# Refining a minibinder against a MarR family regulator

The target is a MarR family transcriptional regulator from Actinomycetes.

Target sequence: MTVTAVKVHDIIHDPPLIDVVGATVLVDRLWPRGVAKTQFTPDYWLKDVAPSTELRKWFGHEPARFTEFRERYLAELDAAYSAGSQELHELMSLVESGDVVLVYAAHSRTCNHAIVLEEWLSAPKDGSE

Starting binder: GPKMSMFELMEIMAKKNPEFAKLYNKYAPYFEKKKSKKLYQKFLKALEDNKLDDTFDDFLEEAEEEGYEYADLFDEYLAQ

The predicted pose of the binder on its target:
């Protein structure tokens, strides 16, 4: 079972740039810009797993802020999981049952929230169902 | 929530961000007049090349949080 973060453009490219294996989960709060819903139909759109708007706004996609962004987003995920977030528990269940592709639109392939979410999903969880 | 066109949102952003305004003013007359997916994609590419794509998405997220509704021009152009 694997979790992979994939940029949406690579999925919708003609011809496709990647072989998508597993459940596709869009993890952005917004629908990707310039991507028609007829071009991309994710299996799930879990926008509440994305960073809070306040955190994303503070981050501003600045690479120098990524280390602190990662720490704060992991904390948001821990808090949401402990509070019983339905979407986050659904995502955990998908990962437990098969391969998952986390789909994102962010410019940077290395300093984005999907990479952090992938890390969080791979880490052991006390009290995991 | 109140509806806004994507052009109205981009006009607002152009007033706040000079680098965005430069690209918007260069491309918008052409893709708006022709309703061209290809020209809109060139604008989006220009935003990405200038590292304004995420900034634009952040602005749109704020608009949605304030309750505004809008449709992406890409959906409108492809649906035709």

Every structure and binding effect described here is a computational prediction, not a measurement.

## 1. Asp72→Gln

Asp72→Gln, in the binder's helix 5, is predicted to impair binding. The aspartate hydrogen-bonds to the backbone of target Gly34. Glutamine is longer and uncharged, but the candidate cannot be placed reliably on the target, so its contacts are unknown. The starting design remains the parent, the design on which the next mutation is made.

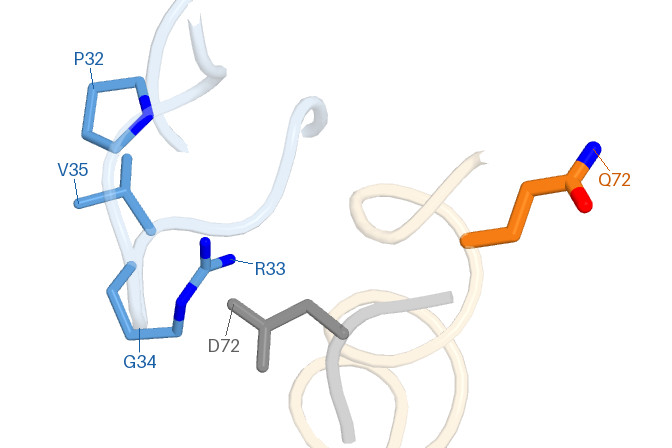
Asp72→Gln laid onto the parent's pose, with the old side chain in gray, the new one in orange and target Pro32 through Val35 in blue. Here and below, any dashes link polar atoms that lie close in one sampled model; only those that persist from model to model count as bonds in the text.

## 2. Glu62→Gln and Asp72→Asn

With Glu62→Gln in helix 4 and Asp72→Asn, the candidate scores below the parent and is dropped. Each mutation turns an acid into an amide of similar size, and the first removes the charge that pairs with target Lys57. Negative charge may matter here, though no dependable complex emerges and the two effects cannot be separated.

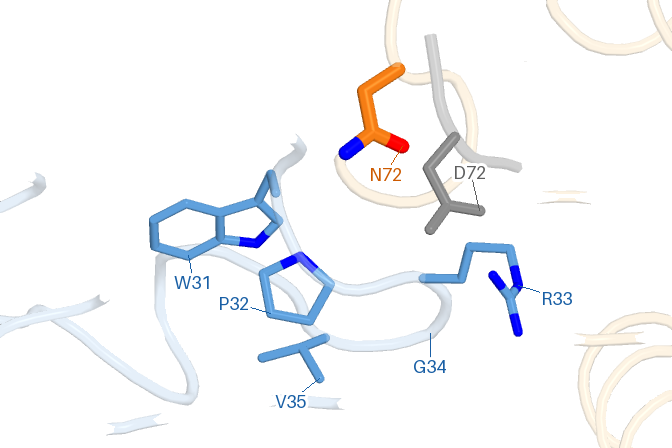
Asp72→Asn beside target Trp31 through Val35.

## 3. Glu61→Lys

Glu61→Lys, in helix 4, is predicted to be harmless but no help, so the parent stays. The glutamate forms salt bridges with target Arg29 and Arg56, hydrogen-bonds to Thr53 and rests against Leu30. Lysine still lies against Leu30 and Arg56, but brings a positive charge close to that arginine. A penalty would be expected, and the contacts do not explain its absence.

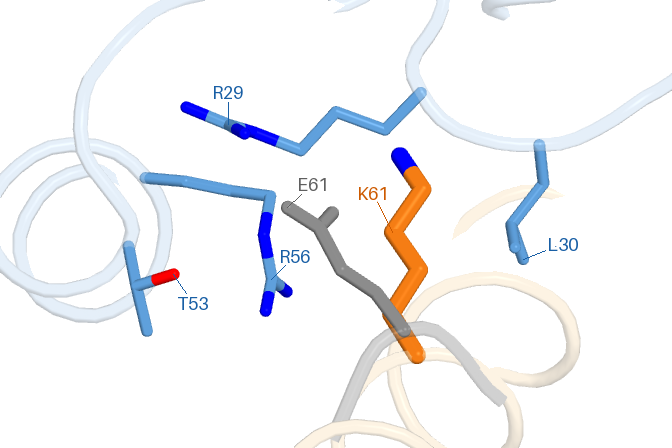
Glu61→Lys with target Arg29, Leu30, Thr53 and Arg56.

## 4. Phe74→Gln

Predicted affinity rises with Phe74→Gln in helix 5. The phenylalanine leans on target Gly34 and Ala36, whereas glutamine hydrogen-bonds to the backbone of Pro32, Gly34 and Val35. Loops often leave backbone groups unpaired, which probably makes an amide a better partner here than an aromatic ring.

Elsewhere, binder Asp53 gains a salt bridge with target Arg33, while binder Tyr70 and Ala71 settle against target Leu30 and Trp31, respectively. Binder Glu61 loses its bridge to Arg29, and binder Asp72 its bond to Gly34. This candidate becomes the parent.

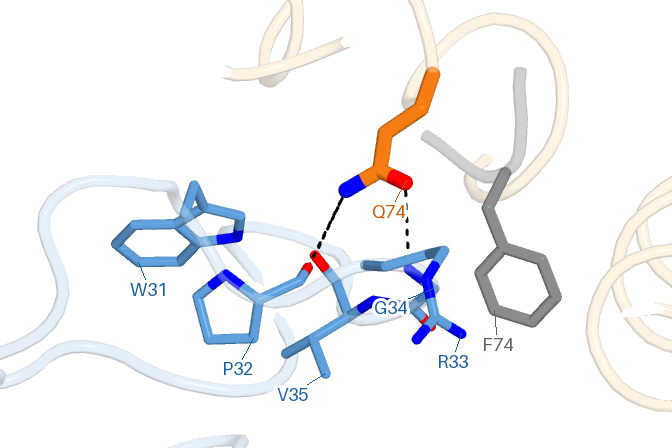
Phe74→Gln beside target Trp31 through Val35, with the old binder laid onto the new pose.

## 5. Glu69→Asp and Tyr70→Ser

Together, Glu69→Asp and Tyr70→Ser are predicted to improve binding greatly. In the binder loop before helix 5, Glu69 has no lasting target contact, and aspartate only grazes target Trp45 and Lys47. In the helix itself, serine trades the tyrosine's contact with target Leu30 for a hydrogen bond to the Trp31 backbone.

Binder Gln74 now bonds to that backbone too, and binder Ala71 and Asp75 engage target Lys37, while binder Asp54 no longer rests on target His61. Removing the bulky ring may let helix 5 fit the target loop more closely, though neither mutation is tested alone. Both are carried forward.

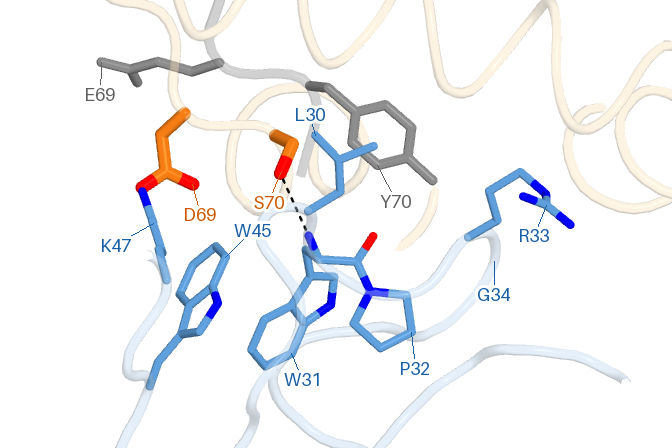
Tyr70→Ser and Glu69→Asp with target Leu30 through Gly34, Trp45 and Lys47.

## 6. Glu48→Trp

Glu48→Trp, in helix 3, ranks far lower than the new parent and is discarded. The glutamate only brushes target Arg33 and His107, and tryptophan just reaches Gly34. Binder Asp58 also shifts its salt bridge from target Arg56 to Lys57. The large ring appears to find no pocket, but such light contacts hardly account for the size of the drop.

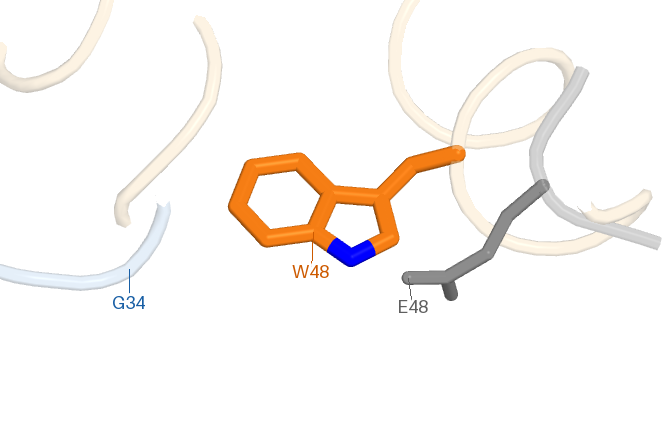
Glu48→Trp near target Gly34, with the old binder laid onto the new pose.

## 7. Leu78→Gly

Predicted affinity falls sharply with Leu78→Gly in helix 5. Leucine covers target Gly34, Val35 and Ala36. Glycine keeps no stable contact, and binder Gln74 loses its bond to target Pro32. The likely cost is lost nonpolar packing, perhaps compounded by glycine's tendency to loosen a helix. Leu78 stays.

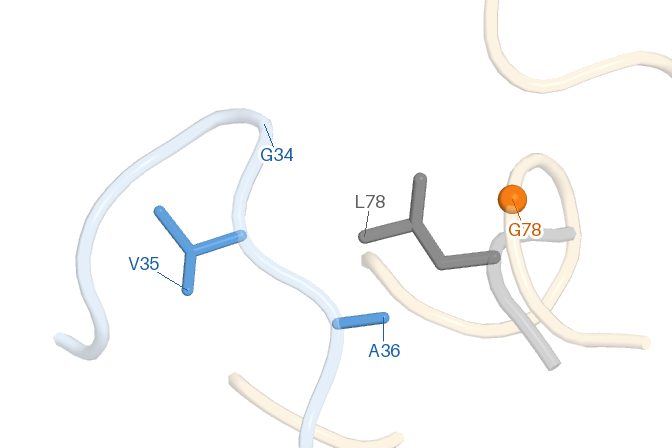
Leu78→Gly with target Gly34, Val35 and Ala36.

## 8. Ser70→Ala

Ser70→Ala is predicted to be harmful. Without the hydroxyl, the side chain cannot bond to the backbone of target Trp31 and merely skims Leu30. Binder Gln74 also loses its bonds to Trp31 and Pro32. This suggests that serine offers more than small size: its hydrogen bond may help align its neighbor with the loop. The parent keeps it.

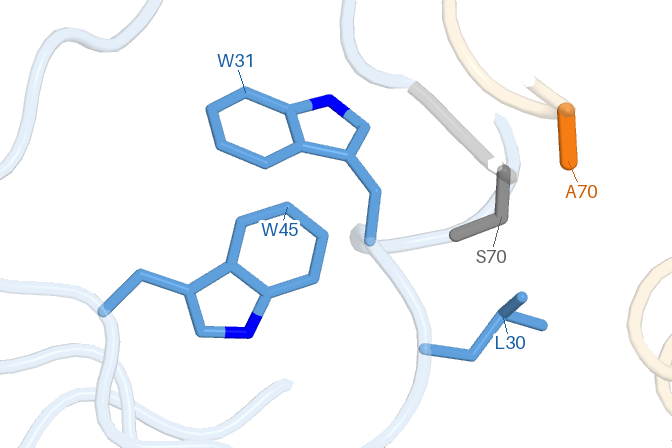
Ser70→Ala with target Leu30, Trp31 and Trp45.

## 9. Asp57→Glu and Glu61→Asp

The helix 4 pair Asp57→Glu and Glu61→Asp scores far below the parent and is not kept. Both positions still touch target Leu30, but the lengthened residue 57 switches its salt bridge from target Arg33 to Arg56. The shortened residue 61 leaves target Arg29 and pairs with Arg56 and Lys57.

Binder Asp58 moves from Arg56 to Lys57, and binder Gln74 loses its bond to Pro32. Net charge is unchanged, so the placement of the acids seems to matter.

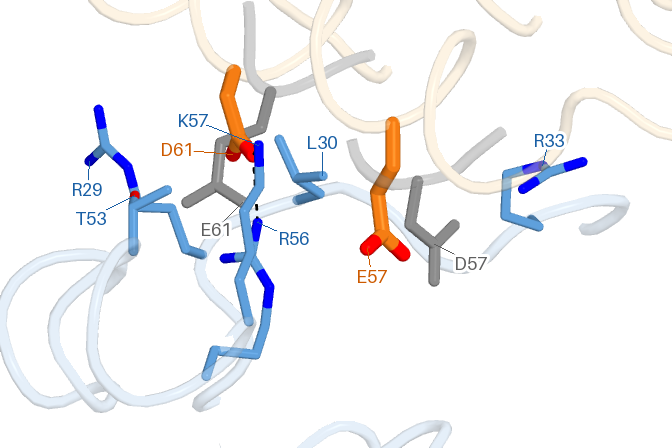
Glu61→Asp and Asp57→Glu with target Arg29, Leu30, Arg33, Arg56 and Lys57.

## 10. Asp58→His and Gln74→Val

Combining Asp58→His in helix 4 with Gln74→Val is predicted to impair binding severely. Histidine stays against target Lys57 but lacks the aspartate's salt bridge to Arg56. Valine touches target Trp31 and Arg33, yet its side chain cannot replace the glutamine's hydrogen bonds to the backbone of Trp31, Pro32 and Gly34. Either loss could be responsible, and the parent is unchanged.

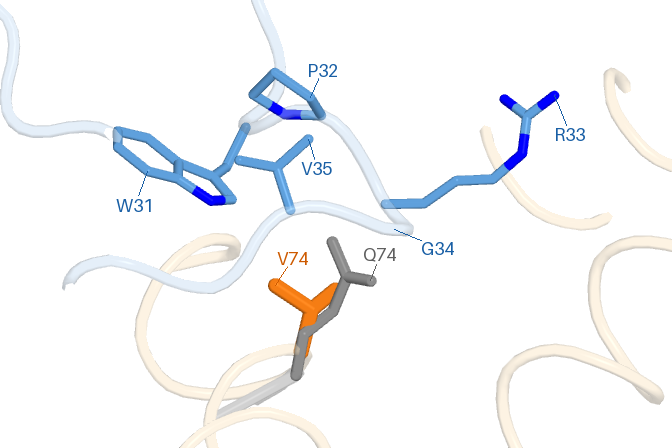
Gln74→Val beside target Trp31 through Val35.

## 11. Asp54→Glu and Gln74→Asn

A candidate carrying Asp54→Glu in helix 4 and Gln74→Asn ranks much lower and is set aside. Residue 54 exchanges faint contact with target Gly60 and His61 for a salt bridge to Arg56. Asparagine bonds to the backbone of target Gly34 and Val35, but no longer to Trp31 or Pro32.

Binder Leu78 slides off Gly34, Val35 and Ala36 onto Arg33, which binder Leu60 also meets, and binder Ala79 takes over at Ala36. The shorter amide may shift helix 5 along the loop, although the change at 54 could also contribute.

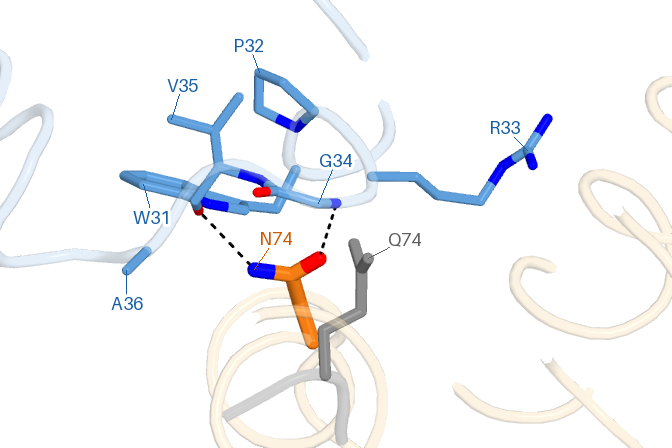
Gln74→Asn beside target Trp31 through Ala36.

## 12. Glu48→Ser and Glu61→His

Glu48→Ser with Glu61→His is predicted to be very harmful, and neither is retained. Serine gives up marginal contacts with target Arg33 and His107. Histidine remains against target Arg29 and Leu30 but loses the Arg56 salt bridge, while binder Gln74 loses its bonds to Trp31 and Pro32. Because an earlier parent tolerates lysine at 61, the missing bridge alone is a doubtful explanation.

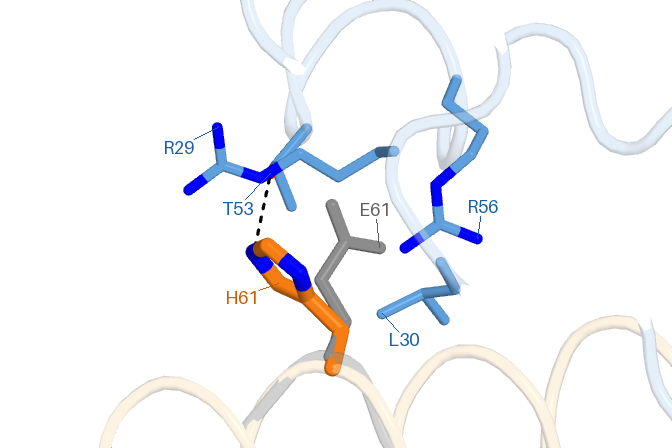
Glu61→His with target Arg29, Leu30, Thr53 and Arg56.

## 13. Asp54→Gly and Phe56→Lys

Predicted affinity falls steeply when helix 4 takes Asp54→Gly and Phe56→Lys. In the parent, Asp54 lies at the edge of target Gly60 and His61, and Phe56 sits against target Arg33. The candidate has no trustworthy bound arrangement, so explanations are tentative: glycine may weaken the helix, and lysine may repel the arginine. The parent stands.

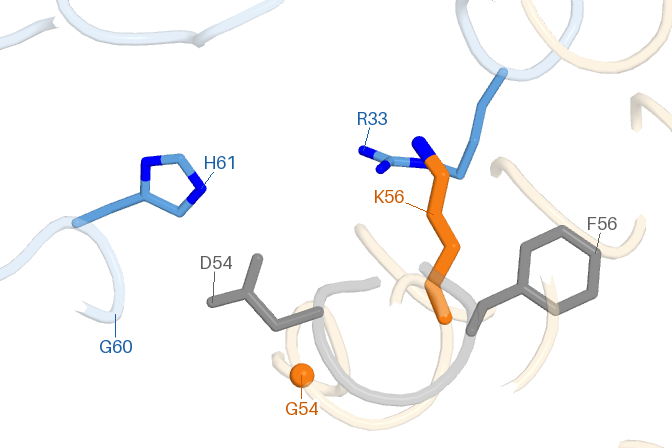
Asp54→Gly and Phe56→Lys laid onto the parent's pose, with target Arg33, Gly60 and His61.

## 14. Asp54→Leu

On its own, Asp54→Leu scores far below the parent and is rejected. Again the binder's placement is uncertain, and the aspartate's slight contacts with target Gly60 and His61 do not explain so large an effect. Position 54 is evidently sensitive, so it may share in the losses of candidates 11 and 13.

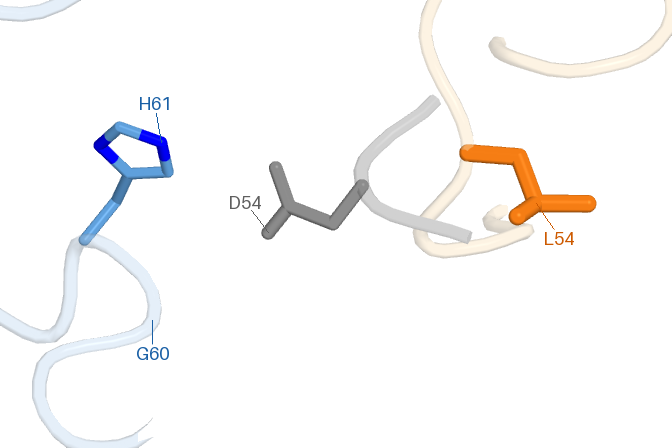
Asp54→Leu laid onto the parent's pose, near target Gly60 and His61.

## 15. Gln41→Leu and Gln74→Ser

Gln41→Leu in helix 3, paired with Gln74→Ser, is predicted to impair binding strongly. Binder Gln41 hydrogen-bonds to the backbone of target Gly34, whereas leucine finds no regular partner. Serine at 74 bonds only to the Val35 backbone, abandoning Trp31, Pro32 and Gly34. Binder Leu60 gains contact with target Arg33 and binder Asp75 a salt bridge to Lys37, apparently too little to compensate. Both glutamines stay.

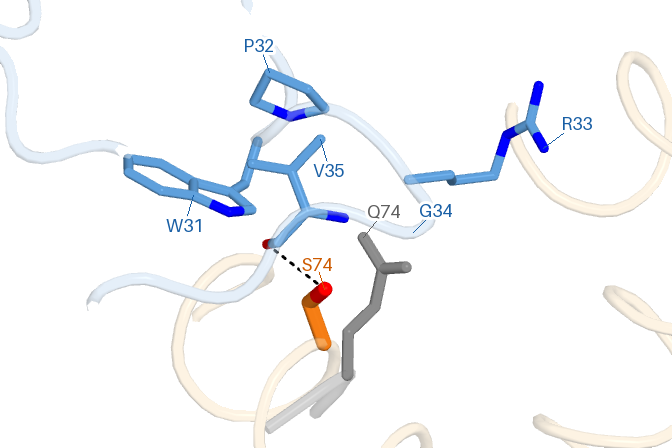
Gln74→Ser beside target Trp31 through Val35.

## 16. Phe56→Val and Glu61→Asp

With Phe56→Val and Glu61→Asp, the candidate ranks far lower and goes no further. Valine scarcely reaches target Arg33, where the ring makes solid contact. Asp61 forms salt bridges with target Arg29 and Arg56 and touches Leu30 and Thr53, while binder Asp58 adds a bridge to Lys57. The lost ring is a plausible cause, but Glu61→Asp also appears in candidate 9 and cannot be ruled out.

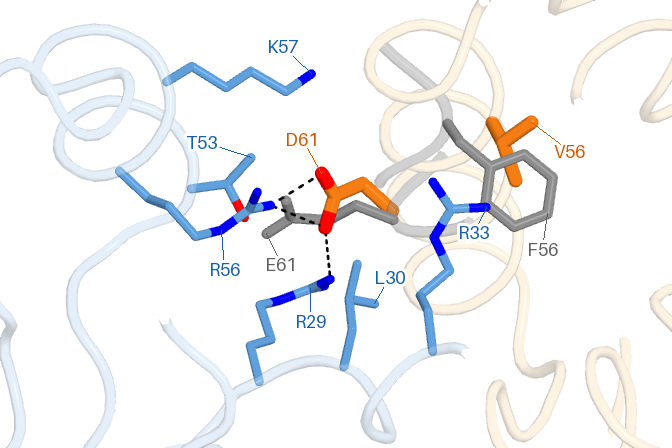
Glu61→Asp and Phe56→Val with target Arg29, Leu30, Arg33, Thr53 and Arg56.

## 17. Ala71→Gly

Ala71→Gly, in helix 5, is predicted to be helpful. Alanine nestles against target Trp31, Lys37 and Trp45, while glycine keeps only glancing contact with Trp31 and Lys37. Nearby, binder Asp69 gains a salt bridge to Lys37. Removing the methyl group may make room for this pairing and so outweigh the lost packing. The mutation is kept.

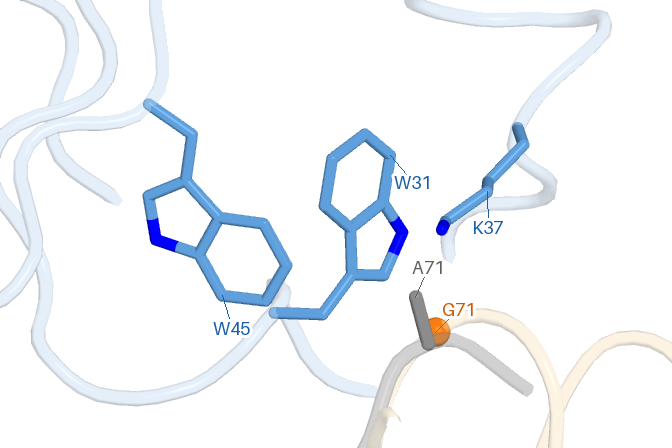
Ala71→Gly with target Trp31, Lys37 and Trp45.

## The final design

Candidate 17 is the best overall and ranks far higher than the start. It carries Glu69→Asp, Tyr70→Ser, Ala71→Gly and Phe74→Gln, and its interface is predicted with confidence.

Final binder: GPKMSMFELMEIMAKKNPEFAKLYNKYAPYFEKKKSKKLYQKFLKALEDNKLDDTFDDFLEEAEEEGYDSGDLQDEYLAQ

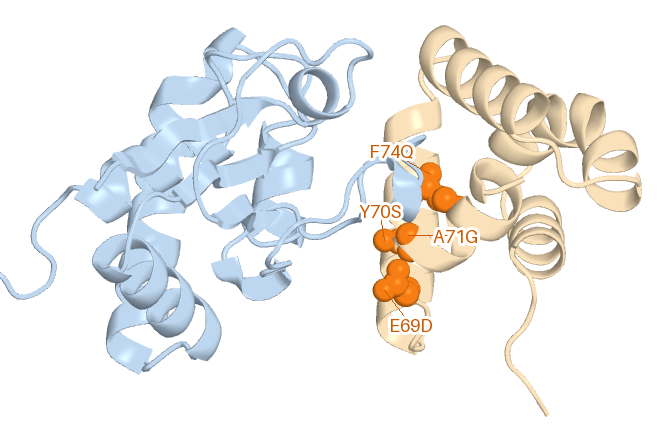
The final complex, with the target in pale blue, the binder in pale orange and the side chains that differ from the start as orange spheres.

## What this target wants from a binder

The predictions favor a helix 5 that closely complements the target loop from Trp31 to Lys37. On the binder, that means serine at 70 and glutamine at 74 for backbone hydrogen bonds, glycine over alanine at 71, and leucine at 78 to cover target Gly34 through Ala36.

They also favor well-placed acids opposite the target's basic residues. In the final model, binder Asp53 and Asp57 pair with target Arg33, which also lies against the binder's nonpolar Leu44 and Phe56. Binder Asp58 and Glu61 pair with target Arg56, binder Glu64 with Lys47, and binder Asp69 and Asp72 with Lys37. Most of these are not tested individually, and the need for an acid at 61 is uncertain.

Single mutations argue against tryptophan at binder position 48, leucine at 54, alanine at 70, glutamine at 72 and glycine at 78. Paired mutations warn, less directly, against shortening Gln74, replacing Phe56 or changing the lengths of the helix 4 acids. Added bulk or an extra salt bridge does not guarantee a predicted gain: the favored changes all put smaller side chains where the binder meets the target loop.